# Mutational analysis of a minibinder against a Bacillus DUF2188 protein

The starting design is a 63-residue helical minibinder that rests its first two helices on a DUF2188 domain-containing protein from Bacillus.

Target sequence: MSKNNELWMVYEHELGLIGVYDNEDEANLAYERTKDNLNEDTQINENEIYGDERVILAKVKKDYHSFDTEELEMKENDNGIEEKSDATLWDFKEDTYK

Starting binder: GNSEKIKAYQLARVKKIIPELQELLKKVYDDEPKVLSNRDKVKIIKLIRYLKENEDIVKLYLQ

A model of the two together, with the target as the first chain:
């Protein structure tokens, strides 16, 4: 059983994170398409650049991120008794990848 | 493996991109014609293309 513990990302200078992928082949495809798009966009811009153009293919090692739990925050009413609120409890966790 | 995480990332991107595109298009309607730079014009093209390439996620967001 492969818990494929890899995560890949593609970044483009203007859009930021294009996507994340759990295998290299999908990431490579997205990287190549993103490069093609950047070339096309440069042609639309009369073959001129601004100097910050960049596409990055990266393998993710660590990902520290927020997530919503499925629980509601408890808050104290005027009588000091806990009751559920409208807000979800959130937390952070760190995922690691090979 | 990471299918739910990947979907969440893509949905977060679409949620950010749609207001960004709306803000750029609002400039077209509200501002004088020369306010929109060439970089803004290219960015509009990029944002539209990204949404088209991720139509399945966009449909989920819009439902």
């Amino acid at each position: 059983m492969s818990k494929n513990n890899e995560l890949w990302m593609v970044y483009e200078h203007e859009l930021g994170l294009i996507g994340v992928y759990d295998n290299e082949d999908e990431a490579n495809l997205a990287y190549e398409r993103t490069k093609d798009n950047l070339n096309e966009d440069t042609q639309i811009n009369e073959n001129e650049i601004y100097g910050d153009e960049r596409v990055i293919l990266a393998k993710v090692k660590k990902d520290y991120h927020s997530f919503d739990t499925e629980e509601l925050e408890m808050k104290e009413n005027d009588n000091g008794i806990e009751e559920k609120s409208d807000a979800t409890l959130w937390d952070f966790k760190e995922d690691t990848y090979k | 493996g990471n299918s739910e995480k990947i979907k969440a990332y893509q949905l977060a991107r679409v949620k950010k991109i749609i207001p960004e595109l709306q803000e750029l298009l609002k400039k077209v309607y509200d501002d004088e014609p020369k306010v929109l730079s060439n970089r803004d014009k290219v960015k509009i093209i990029k944002l539209i293309r990204y949404l088209k390439e991720n139509e399945d996620i966009v449909k989920l967001y819009l439902q």

On helix 1, binder Ile6 and Tyr9 cover a patch around target Val20, while binder Lys5 pairs with target Asp63 and Asp95. Helix 2 presents Arg39, Lys46 and Arg49 to the target's acidic Glu12, Glu14 and Asp41, and sets its Tyr50 against target Leu15 and Ile18. All structures and effects come from computational prediction, and none is confirmed by experiment.

## 1. Asn2 to Trp, Asn38 to His

Mutating binder Asn2 to Trp and Asn38 to His is predicted to be neutral. Trp2 trades a hydrogen bond to the target's Glu6 backbone for one to Asp22, and His38 bonds to target Ile44 and Asn45. Binder Lys5 meanwhile loses its bond to target His65. The starting design remains the incumbent, the best so far and the basis of the next variant.

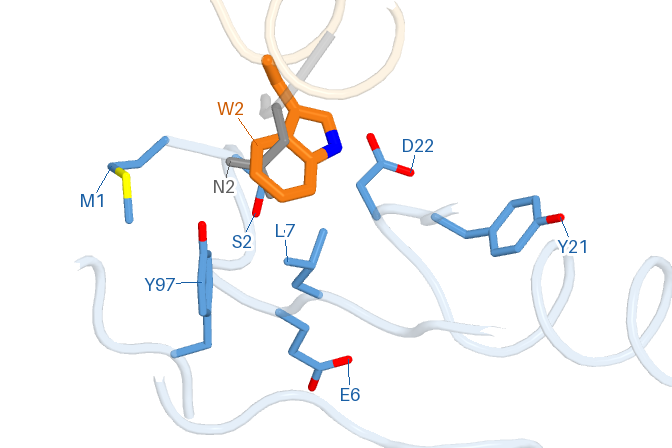
Asn2 (gray) to Trp (orange), with target residues including Glu6, Leu7, Asp22 and Tyr97 in blue. Each close-up shows one of several predicted models, with close polar atoms joined by dashes; only those that persist from model to model count as bonds in the text.

## 2. Asn2 to Ala, Arg39 to Phe

With Asn2 changed to Ala and Arg39 to Phe, the design is predicted to bind worse and is discarded. Its placement is uncertain, leaving only the old contacts to interpret. Phenylalanine cannot keep Arg39's salt bridge to target Glu14, a plausible cost, although Ala2 may also contribute.

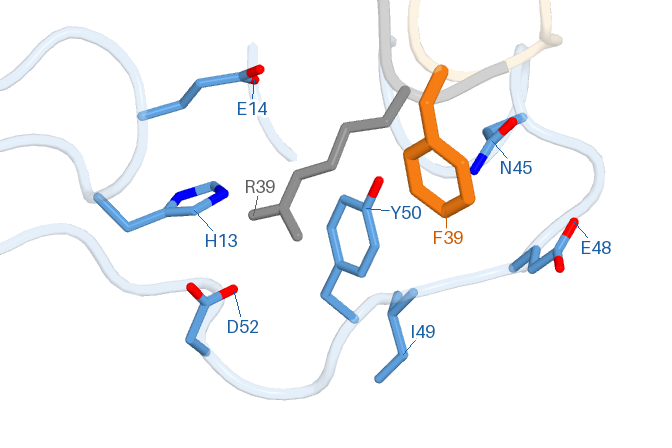
Arg39 to Phe, with target Glu14, Tyr50 and Asp52.

## 3. Asn2 to Arg, Lys5 to Gln, Lys43 to Glu

The combination of Asn2 to Arg, Lys5 to Gln and Lys43 to Glu is predicted to be deleterious and is dropped. No reliable binding mode emerges. Lys43 lies against target Glu14, so glutamate there may be repelled. Gln5 also removes the charge facing target Asp63 and Asp95, but the mutations' effects cannot be separated.

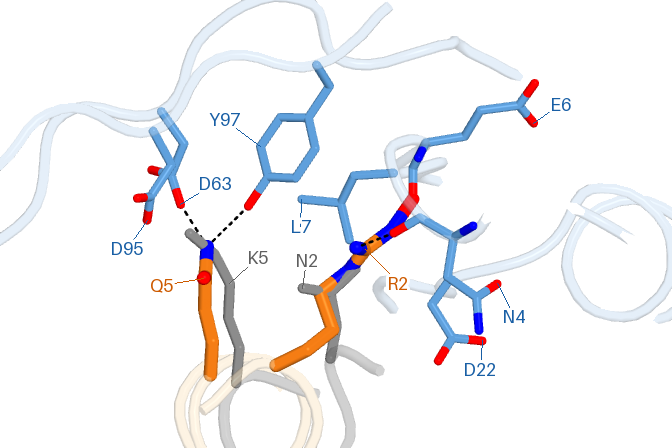
Lys5 to Gln and Asn2 to Arg, with target Glu6, Leu7, Asp63 and Asp95.

## 4. Arg13 to Gln, Glu20 to Asp

On mutating Arg13 to Gln and Glu20 to Asp, the modelled interface improves. Gln13 preserves arginine's hydrogen bonds to the backbone of target Leu15 and Leu17, suggesting that this site needs no charge. Asp20, like Glu20, has no lasting target contact. Binder Ile6 gains packing with target Leu7, and binder Arg39 a backbone hydrogen bond with target Tyr50. Neither mutation can be credited alone, and both enter the incumbent.

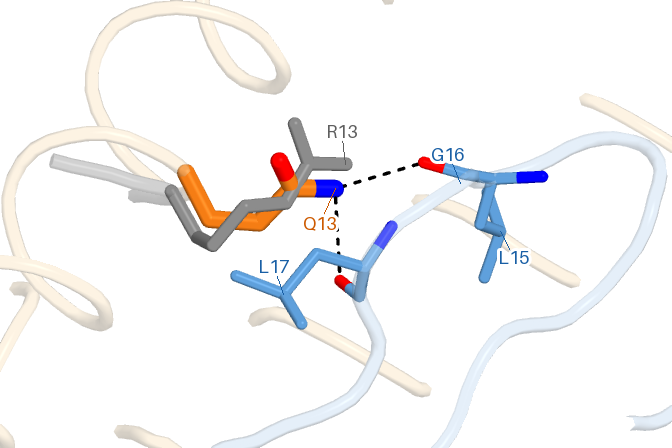
Arg13 to Gln, with target Leu15, Gly16 and Leu17.

## 5. Tyr9 to Met, Arg49 to Tyr, Glu53 to Trp

A variant carrying Tyr9 to Met, Arg49 to Tyr and Glu53 to Trp is predicted to bind more weakly. Met9 still meets target Val20 but gives up Leu17 and the hydrogen bond to Asp63. Tyr49 loses arginine's salt bridge to target Asp41. Gains such as Trp53 lying against target Arg33 apparently fail to compensate, and the incumbent stands.

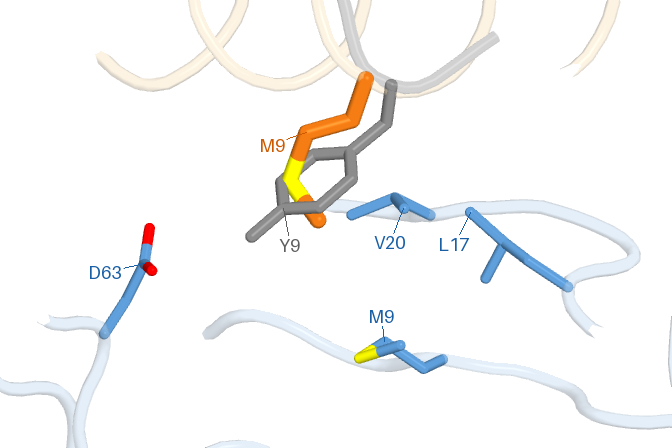
Tyr9 to Met, with target Met9, Leu17, Val20 and Asp63.

## 6. Ile6 to Met, Tyr50 to Met

When Ile6 and Tyr50 both change to Met, the modelled interface deteriorates sharply, and the variant is rejected. The new complex is too uncertain to inspect. In the incumbent, Ile6 nestles among target Leu7, Val20, Tyr21 and Asp22, while binder Tyr50 covers target Leu15 and Ile18. Flexible methionine may substitute poorly for the branched side chain, the ring, or both.

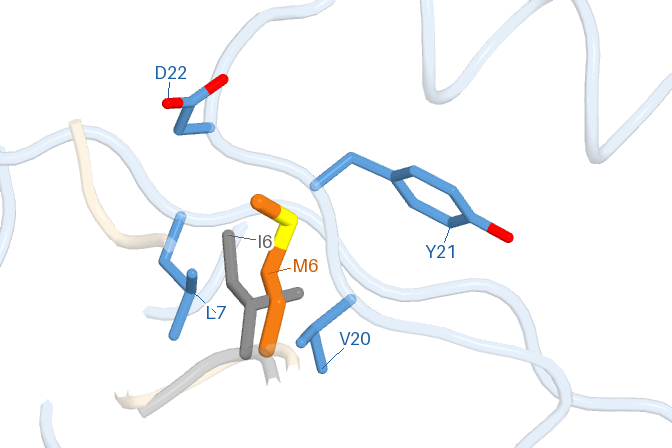
Ile6 to Met, with target Leu7, Val20, Tyr21 and Asp22.

## 7. Gln13 to Trp, Arg49 to Tyr

Changing Gln13 to Trp and Arg49 to Tyr is predicted to be strongly deleterious, so neither is kept. The binder cannot be placed with confidence. Bulky tryptophan probably disrupts the hydrogen bonds to the backbone of target Leu15 and Leu17, and tyrosine again lacks the charge to pair with target Asp41.

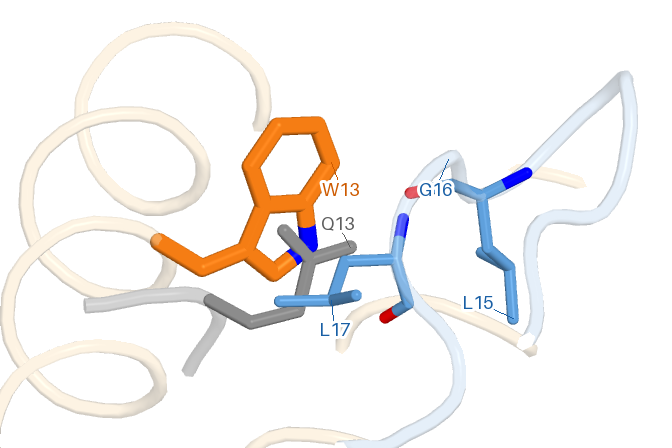
Gln13 to Trp, with target Leu15, Gly16 and Leu17.

## 8. Lys5 to Thr, Tyr50 to Phe

Lys5 to Thr with Tyr50 to Phe leaves predicted binding about the same, and the incumbent is retained. Thr5 forfeits the salt bridges to target Asp63 and Asp95. Phe50 stays against target Ile18 but loses the hydrogen bond to its backbone and the contact with target Leu15. These interactions appear dispensable, though new packing between binder Tyr9 and target Met9 may offset their loss.

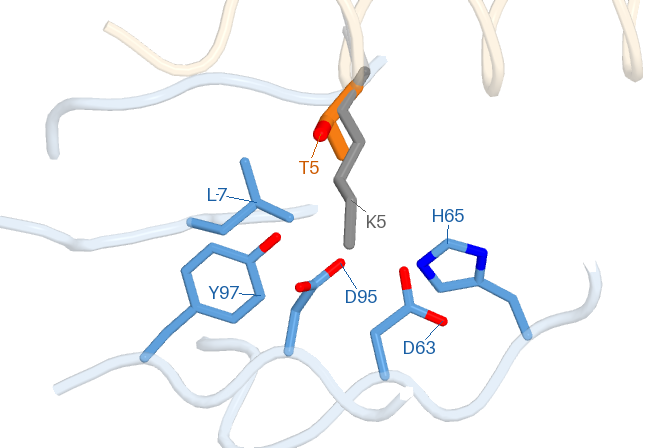
Lys5 to Thr, with target Leu7, Asp63, Asp95 and Tyr97.

## 9. Asn38 to Lys, Val42 to Leu

The variant with Asn38 to Lys and Val42 to Leu is predicted to bind more tightly and becomes the incumbent. Whereas Asn38 only grazes the target, Lys38 forms salt bridges with its Glu46 and Glu48. Leu42 keeps valine's contact with target Asp41 and also reaches Ile44 and Asn45. Complementary charge and fuller packing may both contribute, despite the loss of the backbone hydrogen bond between binder Arg39 and target Tyr50.

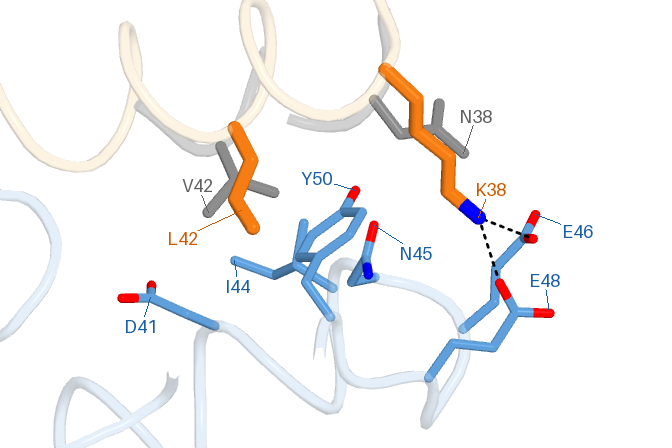
Val42 to Leu and Asn38 to Lys, with target Asp41, Ile44, Asn45, Glu46 and Glu48.

## 10. Ile18 to Met, Pro19 to Gly, Lys34 to Glu

Together, Ile18 to Met, Pro19 to Gly and Lys34 to Glu are predicted to be beneficial, and all are carried forward. None of these positions consistently touches the target before or after, so their own contacts do not explain the gain. Elsewhere, binder Tyr9 and Ile17 now meet target Met9 and Leu15, respectively, and binder Arg49 pairs with target Glu40. A subtle adjustment of the helices is one possible cause.

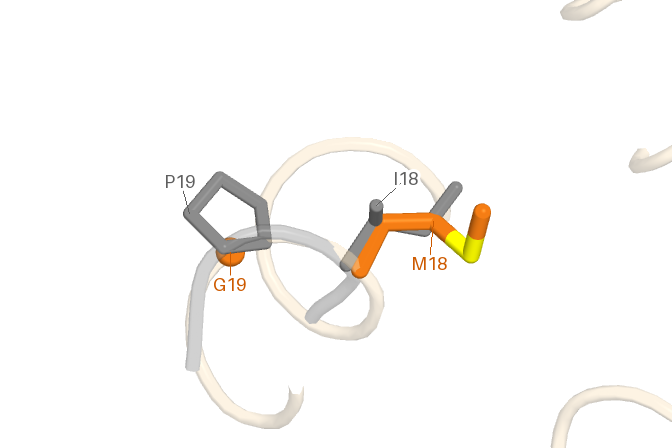
Ile18 to Met and Pro19 to Gly, with no target residue near enough to show.

## 11. Ile17 to Val, Glu32 to Gly

Mutating Ile17 to Val and Glu32 to Gly has little predicted effect, and the incumbent stays. The shorter Val17 loses contact with target Leu15, while position 32 remains off the interface. Binder Asn2 regains its bond to the backbone of target Glu6, which may balance a minor packing loss.

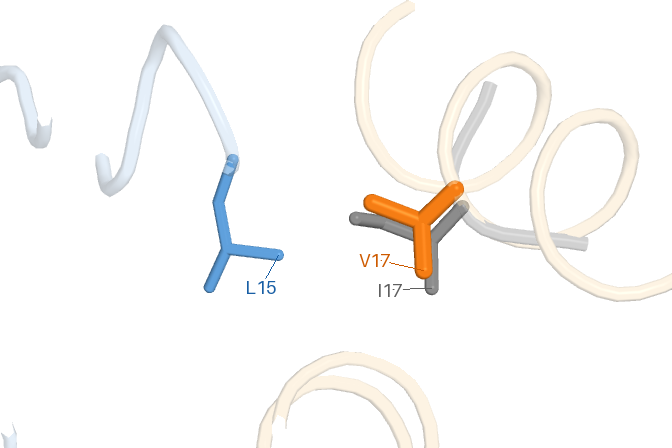
Ile17 to Val, with target Leu15.

## 12. Ala8 to Lys, Val28 to Ala, Leu60 to Glu

A design combining Ala8 to Lys, Val28 to Ala and Leu60 to Glu is predicted to bind about as well as the incumbent and is not adopted. Neither the old nor the new side chains engage the target steadily, which probably accounts for the tolerance.

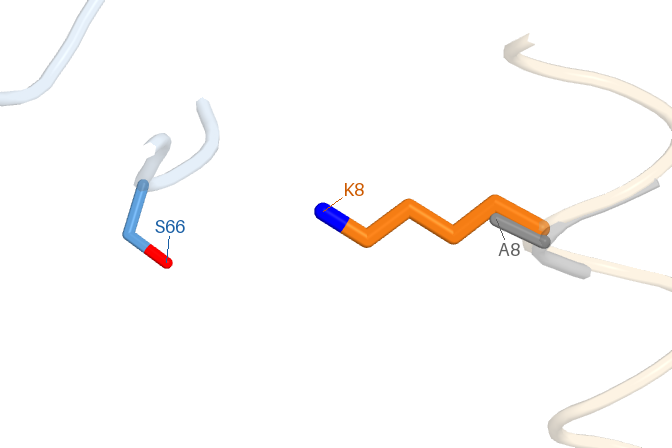
Ala8 to Lys, with target Ser66.

## 13. Leu11 to Phe, Lys41 to Arg

The pair Leu11 to Phe and Lys41 to Arg is predicted to be neutral and is set aside. Both positions stay outside the interface. Binder Ile45 loses its packing with target Ile44, suggesting that this contact matters little.

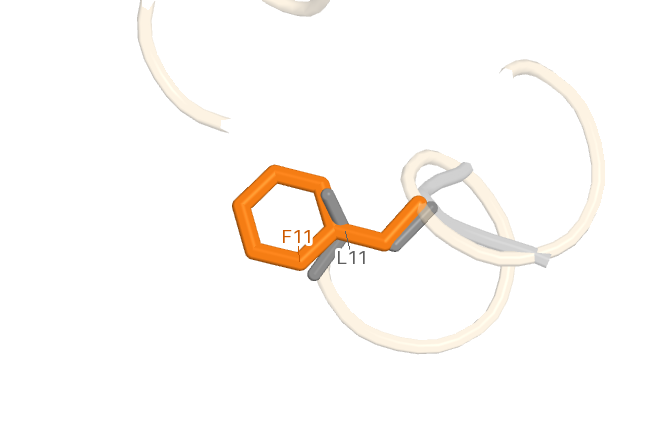
Leu11 to Phe, with no target residue close enough to draw.

## 14. Ala8 to Lys, Asp40 to Glu

With Ala8 to Lys and Asp40 to Glu, the modelled interface neither improves nor deteriorates. Neither binder position makes a persistent target contact. The bond from binder Asn2 to the target's Glu6 backbone reappears without evident benefit, and the incumbent is unchanged.

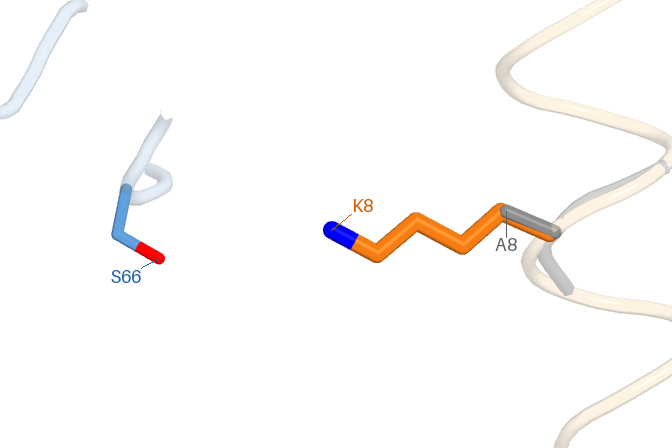
Ala8 to Lys, shown beside target Ser66.

## 15. Lys16 to Gln, Arg39 to Gly

Mutating Lys16 to Gln and Arg39 to Gly gives a variant predicted to bind worse, which is discarded. Gln16 loses lysine's hydrogen bond to the backbone of target Leu15. Gly39 gives up salt bridges to target Glu14 and Asp52 and only brushes target Tyr50. As in variant 2, losing Arg39 is a likely cost, though neither variant isolates it.

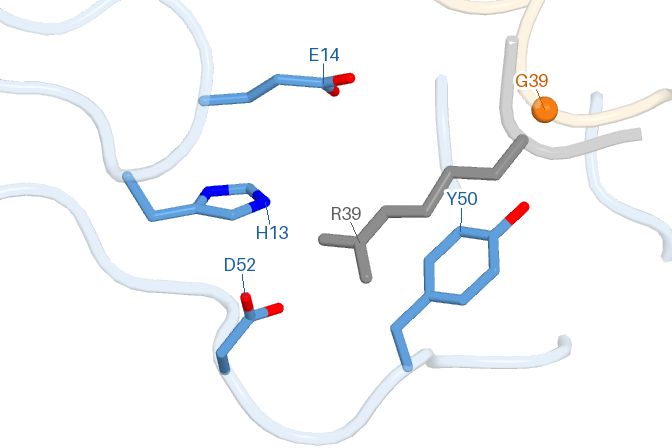
Arg39 to Gly, with target Glu14, Tyr50 and Asp52.

## 16. Lys5 to Tyr, Ile6 to Leu, Tyr50 to Ile

With Lys5 to Tyr, Ile6 to Leu and Tyr50 to Ile, the design is predicted to bind far more weakly and is rejected. Tyr5 loses lysine's salt bridges and Ile50 the hydrogen bond to target Ile18, but variant 8 tolerates similar losses. Altered shape is thus a likelier cause: Leu6 no longer touches target Leu7 or Tyr21, and Ile50 lacks a ring. Binder Gln13 also shifts a hydrogen bond from the backbone of target Leu15 to that of Ile18.

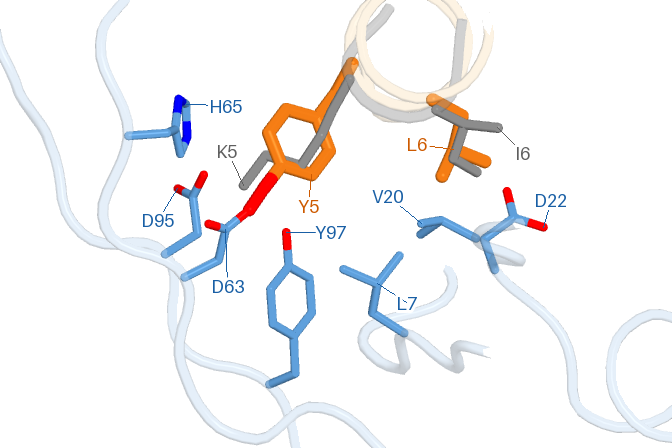
Lys5 to Tyr and Ile6 to Leu, with target Leu7, Val20, Asp22, Asp63 and His65.

## Final design and target preferences

Variant 10 is the best overall and is predicted to bind far better than the starting design. It carries Arg13 to Gln, Ile18 to Met, Pro19 to Gly, Glu20 to Asp, Lys34 to Glu, Asn38 to Lys and Val42 to Leu.

Final binder: GNSEKIKAYQLAQVKKIMGDLQELLKKVYDDEPEVLSKRDKLKIIKLIRYLKENEDIVKLYLQ

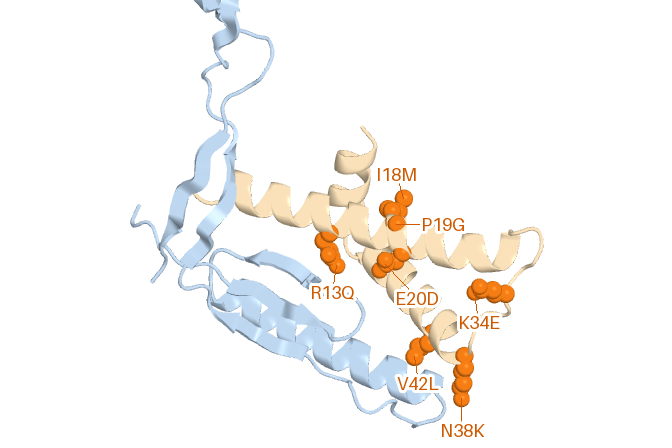
The final complex, with the target in pale blue, the binder in pale orange and side chains that differ from the start as orange spheres.

On helix 1, the predictions favor branched Ile6 and aromatic Tyr9 over the target's Leu7, Leu17 and Val20, with hydrogen bond donors such as Gln13 and Lys16 facing the backbone around target Leu15. On helix 2, they favor positive side chains at 38, 39, 46 and 49 against the target's acidic surface, leucine at 42 beside target Ile44, and an aromatic ring at 50 over target Ile18. The charge of binder Lys5 and the hydroxyl of binder Tyr50 appear less important.

Because the mutations come in groups, these preferences are inferences. The predictions argue against reshaping binder positions 6 and 50 together, placing a bulky ring at 13, removing arginine from 39 or 49, and putting an acid at 43 next to target Glu14.